# Side-chain substitutions in a minibinder against purine nucleoside phosphorylase

The target is a bacterial purine nucleoside phosphorylase.

Target sequence: MKSLILPQWPQPSSVKSCSTTRSGGVSVPPYNSLNLGAHVGDNPADVEQNRQQLITQAALPQAPQWLEQVHGTRVLRLTGEPAADIQADAVYSNVPGQVCAVMTADCLPVLFCSLSGDEVAATHAGWRGLCAGVLEQTLAEFSAKPSSIIAWLGPAIGPRQFEVGAEVKQAFVSADPQAALAFTPFGDKYLADIYLLARQRLESAGIHAVYGGDLCTVSDEQQFFSYRREGITGRLASLIWLI

Starting minibinder sequence: QELSDREALEMVRQIIRQLFEIAFQIFRENRDRGMSPEAEAALEALKAIIRALSEIEERLEERIKRQ

All structures and binding effects described here are computed predictions, not laboratory measurements.

## I50E and R51T

Substituting I50E and R51T in the binder's second helix gives a variant that ranks far lower than the starting design. Originally, I50 rests against the target's L115, while R51 only grazes L115, S116 and S148. The variant cannot be placed reliably on the target, so its contacts are unknown. A charged glutamate is plausibly a poor partner for leucine, though either substitution could contribute. The starting design remains the template, the best design so far and the basis of the next variant.

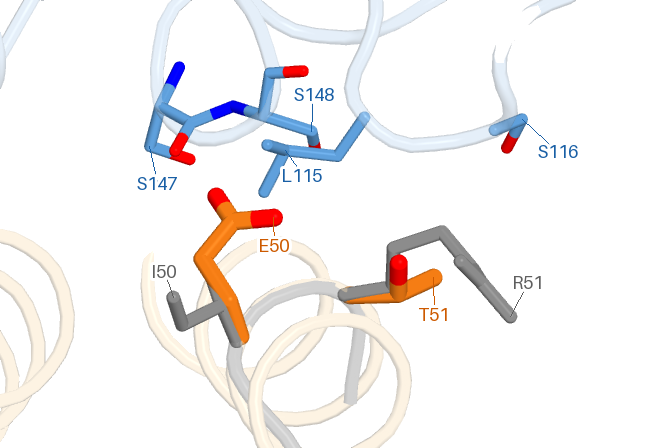
I50E and R51T laid onto the earlier design's pose near L115, S116, S147 and S148, with old side chains gray, new ones orange and target residues blue. Each close-up shows one of several predicted models, with close polar atoms joined by dashes; a bond that most other predictions lack is treated as absent in the text.

## F27W and R51I

With F27W in helix 1 and R51I in helix 2, the design ranks far higher. W27 covers the target's Q8, W9 and P10, as phenylalanine did, but with a broader ring. I51 packs against the target's L115, which arginine hardly reached. Nearby, the binder's F24 gains contact with W9 and P10, while its R31 stops packing on Q8.

Better nonpolar coverage of these loops is a likely explanation, although neither substitution is tested alone. Both are carried into the new template.

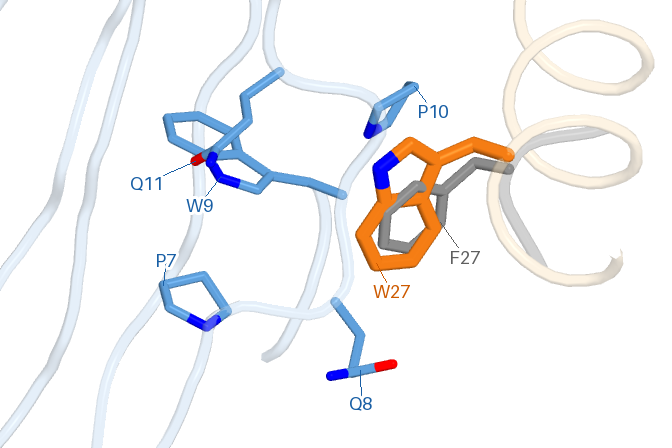
F27W beside the target loop from P7 to Q11.

## F20W and W27I

The helix 1 pair F20W and W27I ranks far lower than the template. F20 sits among the target's L115, I150, H208 and A209. Tryptophan there gives up H208 and forms a hydrogen bond to the backbone of S147, and the binder's R13 and I16 also lose H208. I27 retains the target's W9 and P10 but exchanges Q8 for Y211. The bulkier ring at 20 may displace the helix, and losing the ring at 27 may add to the cost.

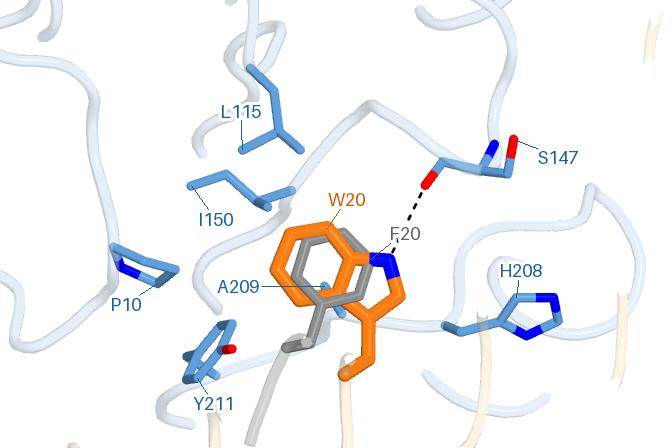
F20W among target residues including L115, S147, I150, H208 and A209.

## F20W and I50V

Combining F20W with I50V also ranks far lower. V50 still meets the target's L115, as isoleucine did. W20 reaches the target's P10, and again bonds to the S147 backbone while leaving H208. Since both variants carrying W20 fall steeply, tryptophan is probably too large for this site, even with an added hydrogen bond.

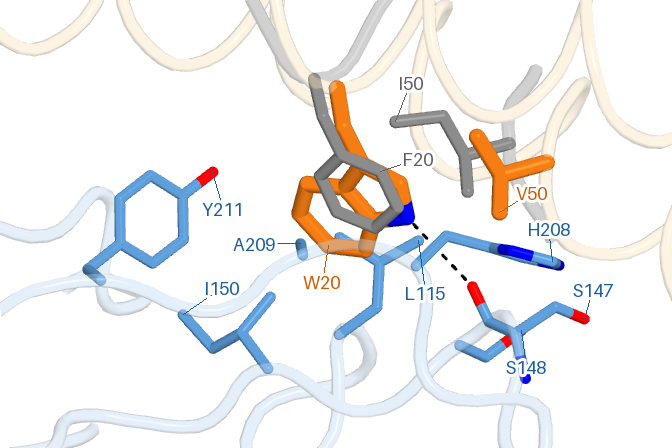
F20W and I50V near the target's L115, S147, I150, H208 and A209.

## I16N and F20M

A variant carrying I16N and F20M in helix 1 ranks far lower. In the template, I16 and F20 both lean on the target's H208, and F20 extends to L115, I150 and A209. No dependable binding arrangement emerges for the variant. A polar asparagine and a flexible methionine may together dismantle a firm nonpolar surface, but their effects cannot be separated.

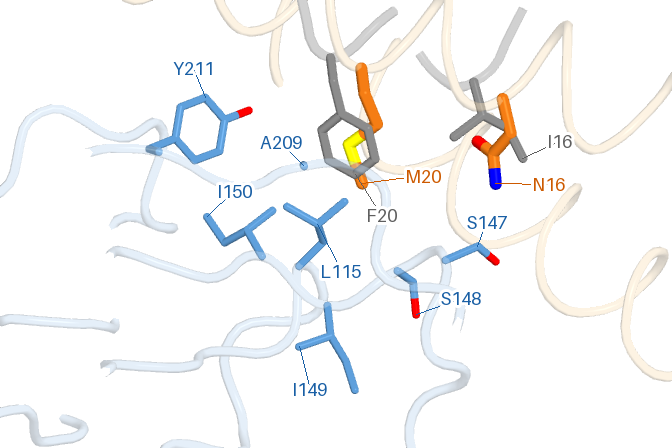
F20M and I16N with target residues including L115, S147, I150 and A209.

## R31L and E55W

R31L in helix 1 and E55W in helix 2 leave the ranking about level. Leucine cannot make arginine's hydrogen bond to the target's Q8 and only brushes it. W55 replaces a salt bridge to the target's K145 with packing against that lysine, and the binder's F24 loses contact with P10. Either these polar links contribute little or the new packing offsets their loss. The template is unchanged.

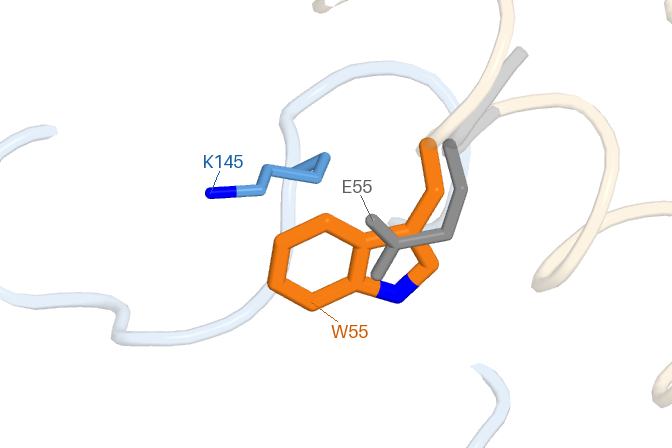
E55W next to the target's K145.

## R13H and S54N

The design ranks far lower with R13H in helix 1 and S54N in helix 2. H13 lies against the target's H208, as arginine did. S54 touches the target's S147, whereas N54 hydrogen-bonds to S147 and S148 and packs against K145. These contacts do not explain the drop, and they show that extra hydrogen bonds in a model need not mean stronger predicted binding.

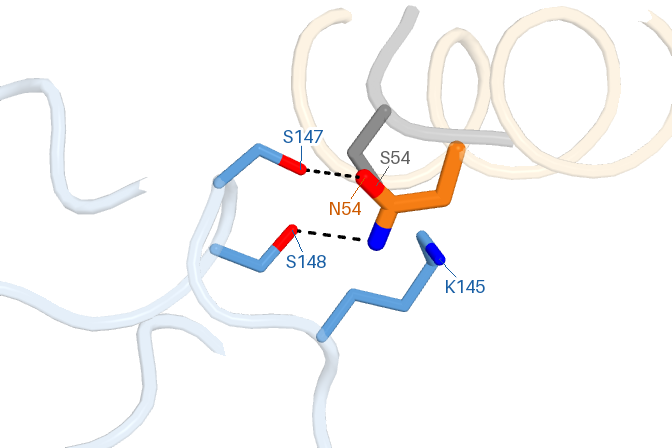
S54N beside the target's K145, S147 and S148.

## S54H and E58D

Together, S54H and E58D in helix 2 rank far lower. The template holds S54 against the target's S147, while E58 packs along K145 and forms a salt bridge with it. The variant's position on the target is too uncertain to assign contacts. Histidine may crowd the space that serine occupies, or the shorter aspartate may reach the lysine less easily.

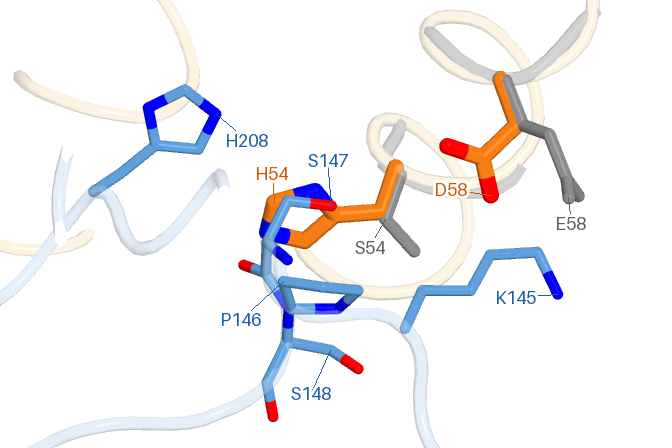
S54H and E58D laid onto the earlier design's pose, near the target's K145 to S148 and H208.

## R31K and I51M

The variant with R31K and I51M ranks about the same as the template and is not adopted. Lysine preserves arginine's hydrogen bond to the target's Q8, and methionine takes over isoleucine's contact with L115. Each substitution conserves the local chemistry, which suggests that position 51 accepts nonpolar side chains of different shapes.

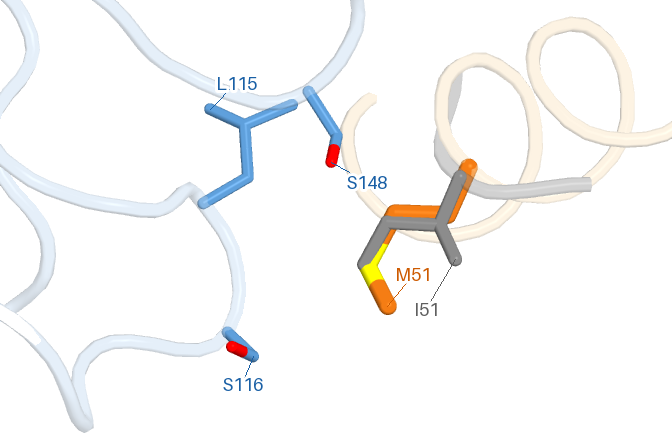
I51M near the target's L115, S116 and S148.

## F24W and K47Y

Introducing F24W in helix 1 and K47Y in helix 2 makes the design rank higher. F24 lay against the target's W9, P10 and Y211, whereas W24 meets Q8 and Y211. Y47 keeps lysine's contact with the target's L115, adds P12 and hydrogen-bonds to the backbone of P10. Elsewhere, the binder's W27 gains a hydrogen bond to the W9 backbone, and its I51 reaches S116.

Tyrosine and tryptophan each combine a flat ring with a hydrogen-bond donor, which plausibly suits a proline-rich loop with available backbone carbonyls. The gain belongs to the pair, and both join W27 and I51 in the template.

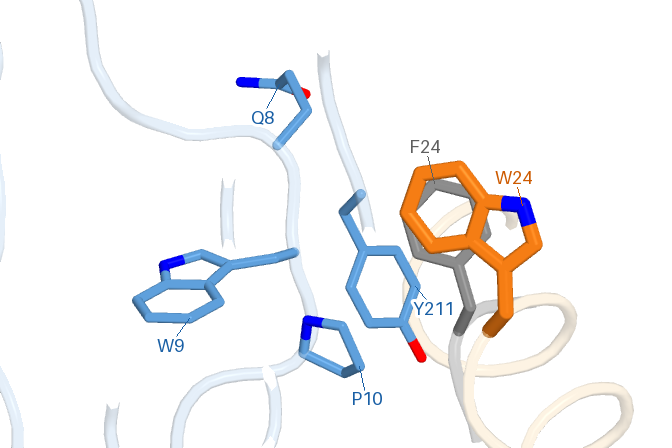
F24W with the target's Q8, W9, P10 and Y211.

## F20H and L43V

Against this new template, F20H with L43V ranks about the same. Binder position 43, in helix 2, has no lasting target contact before or after. H20 keeps the target's L115 and A209, loses I150 and H208, and bonds to the S147 backbone. The binder's I16 and I50 pick up S147 and S148 respectively, while W27 loses its backbone bond and S54 its packing on S147.

Histidine trades H208 for a backbone bond just as tryptophan did, so size looks the likelier reason for tryptophan's poor showing. The template keeps F20.

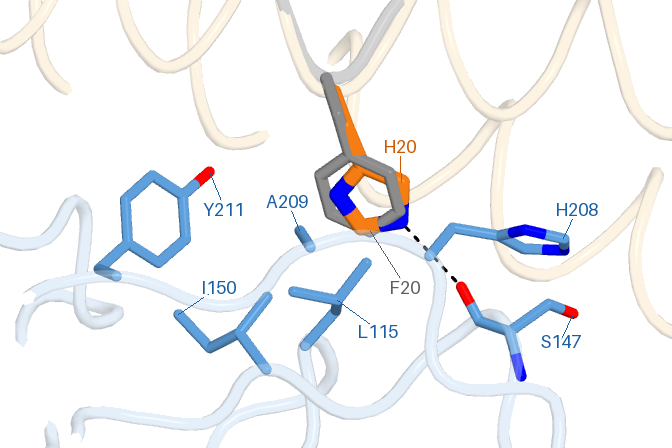
F20H among the target's L115, S147, I150, H208, A209 and Y211.

## E21D and E40Q

E21D and E40Q produce no appreciable change in rank. Position 21 in helix 1 makes no persistent target contact with either acidic side chain. Position 40 in helix 2 merely skims the target's S13, whether charged or neutral. Both appear too peripheral for such mild substitutions to matter, and neither is kept.

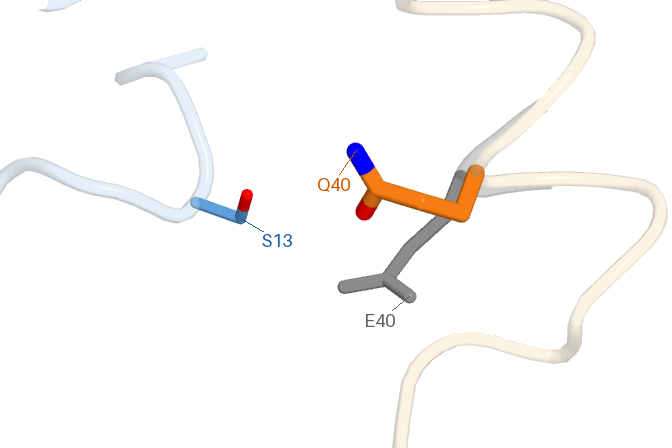
E40Q near the target's S13.

## Y47L and E57G

With Y47L and E57G, both in helix 2, the variant ranks far lower. Leucine still packs against the target's P12 and L115 but has no hydroxyl to bond with the P10 backbone. Glycine removes the hydrogen bond from E57 to the target's S147, although the binder's S54 now bonds to that serine. The lost bonds may account for the fall, as may glycine's tendency to destabilize a helix.

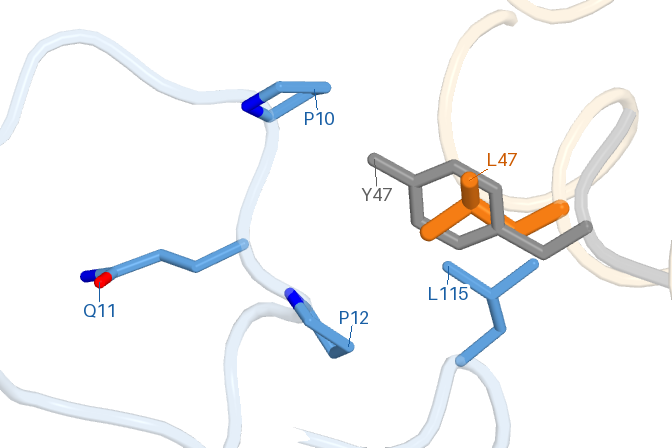
Y47L beside the target's P10, Q11, P12 and L115.

## R13Q and E40Q

The ranking holds roughly steady with R13Q and E40Q, and the template stays. Glutamine at 13 rests on the target's H208 as arginine did, and position 40 remains at the fringe of S13. The H208 contact apparently needs no positive charge. That tolerance casts suspicion on S54N in the earlier pairing with R13H, though histidine and glutamine need not behave alike.

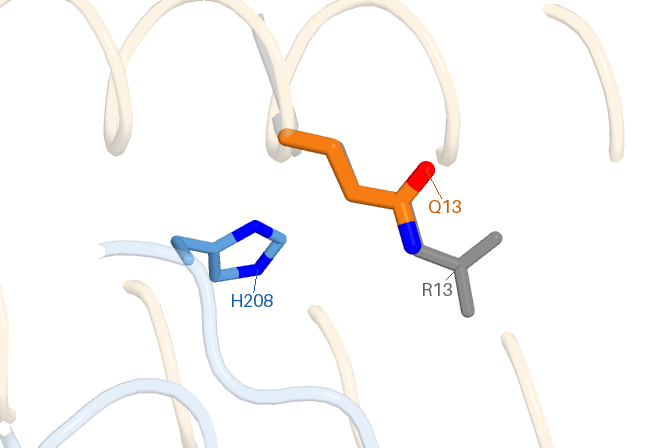
R13Q next to the target's H208.

## E44R and E58D

A variant bearing E44R and E58D in helix 2 ranks about level and is not carried forward. Position 44 loses only a marginal contact with the target's S13. D58 maintains both the packing and the salt bridge with K145, so the shorter acid can reach. By inference, S54H is the more likely cause of the earlier drop alongside E58D.

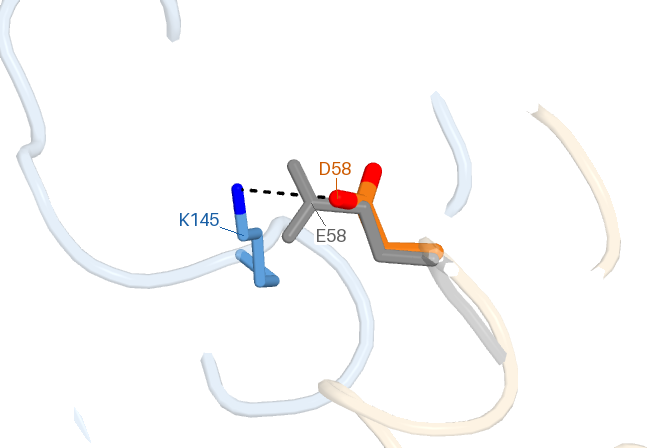
E58D beside the target's K145.

## F20H and L60T

Pairing F20H with L60T leaves the rank about where it was, and the template stands. Position 60 in helix 2 has no sustained target contact with either residue. H20 again bonds to the target's S147 backbone, but of phenylalanine's packing partners it retains only A209. The binder's I16 and I50 again gain S147 and S148, while I51 loses L115 and S54 loses S147. A compact polar ring seems able to make up for reduced packing through its hydrogen bond and adjustments by its neighbors.

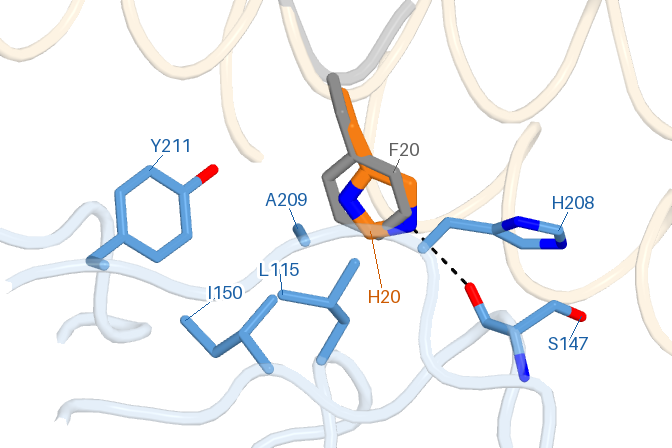
F20H with the target's L115, S147, I150, H208, A209 and Y211.

## F20Y and S54P

The combination of F20Y and S54P ranks lower than the template. Y20 keeps the target's L115, I150, H208 and A209 and adds a hydrogen bond to the S147 backbone. Where S54 touched the target's K145 and S147, P54 touches only K145. Proline lacks the backbone amide hydrogen that a helix relies on, making it a plausible cause, though tyrosine's added length could also contribute.

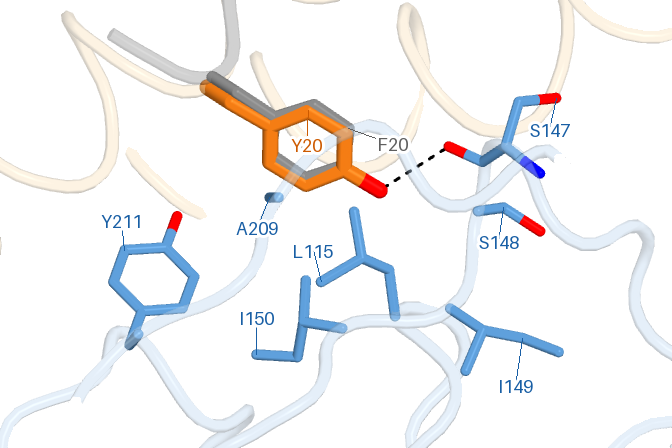
F20Y among target residues including L115, S147, I150, A209 and Y211.

## The design with F24W, F27W, K47Y and R51I

The best design overall carries F24W, F27W, K47Y and R51I. It ranks far higher than the starting design, and its interface is predicted with confidence.

Final sequence: QELSDREALEMVRQIIRQLFEIAWQIWRENRDRGMSPEAEAALEALYAIIIALSEIEERLEERIKRQ

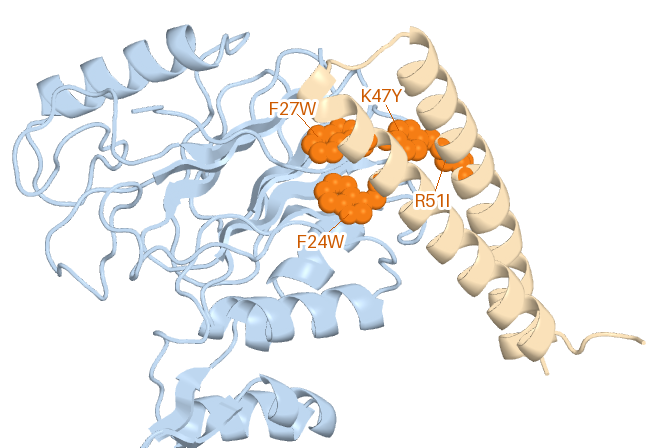
The whole final complex, with the target pale blue, the binder pale orange and side chains that differ from the start as orange spheres.

## What this target wants from a binder

The predictions favor aromatic side chains along the target's loop from Q8 to P12. On the binder, W24 spans Q8 and Y211, while W27 and Y47 combine packing with hydrogen bonds to the loop's backbone. Around the target's L115, they favor nonpolar residues at binder positions 50 and 51. These preferences come from paired substitutions, so individual contributions remain uncertain.

At binder position 20, facing the target's L115, I150, H208 and A209, a modest ring fares best: phenylalanine or histidine, with I16 alongside. Near the target's K145 and S147, the favored arrangement is a small serine at 54, a hydrogen-bonding glutamate at 57 and either acid at 58. Binder positions 13, 21, 31, 40, 43, 44, 55 and 60 each tolerate a substitution without evident gain.

The predictions argue against tryptophan at 20 and against larger residues or proline at 54. They also disfavor variants that put a charge at 50, strip the ring from 20, 27 or 47, or place glycine at 57. An added hydrogen bond does not by itself promise better predicted binding, since the side chain that makes it must also fit.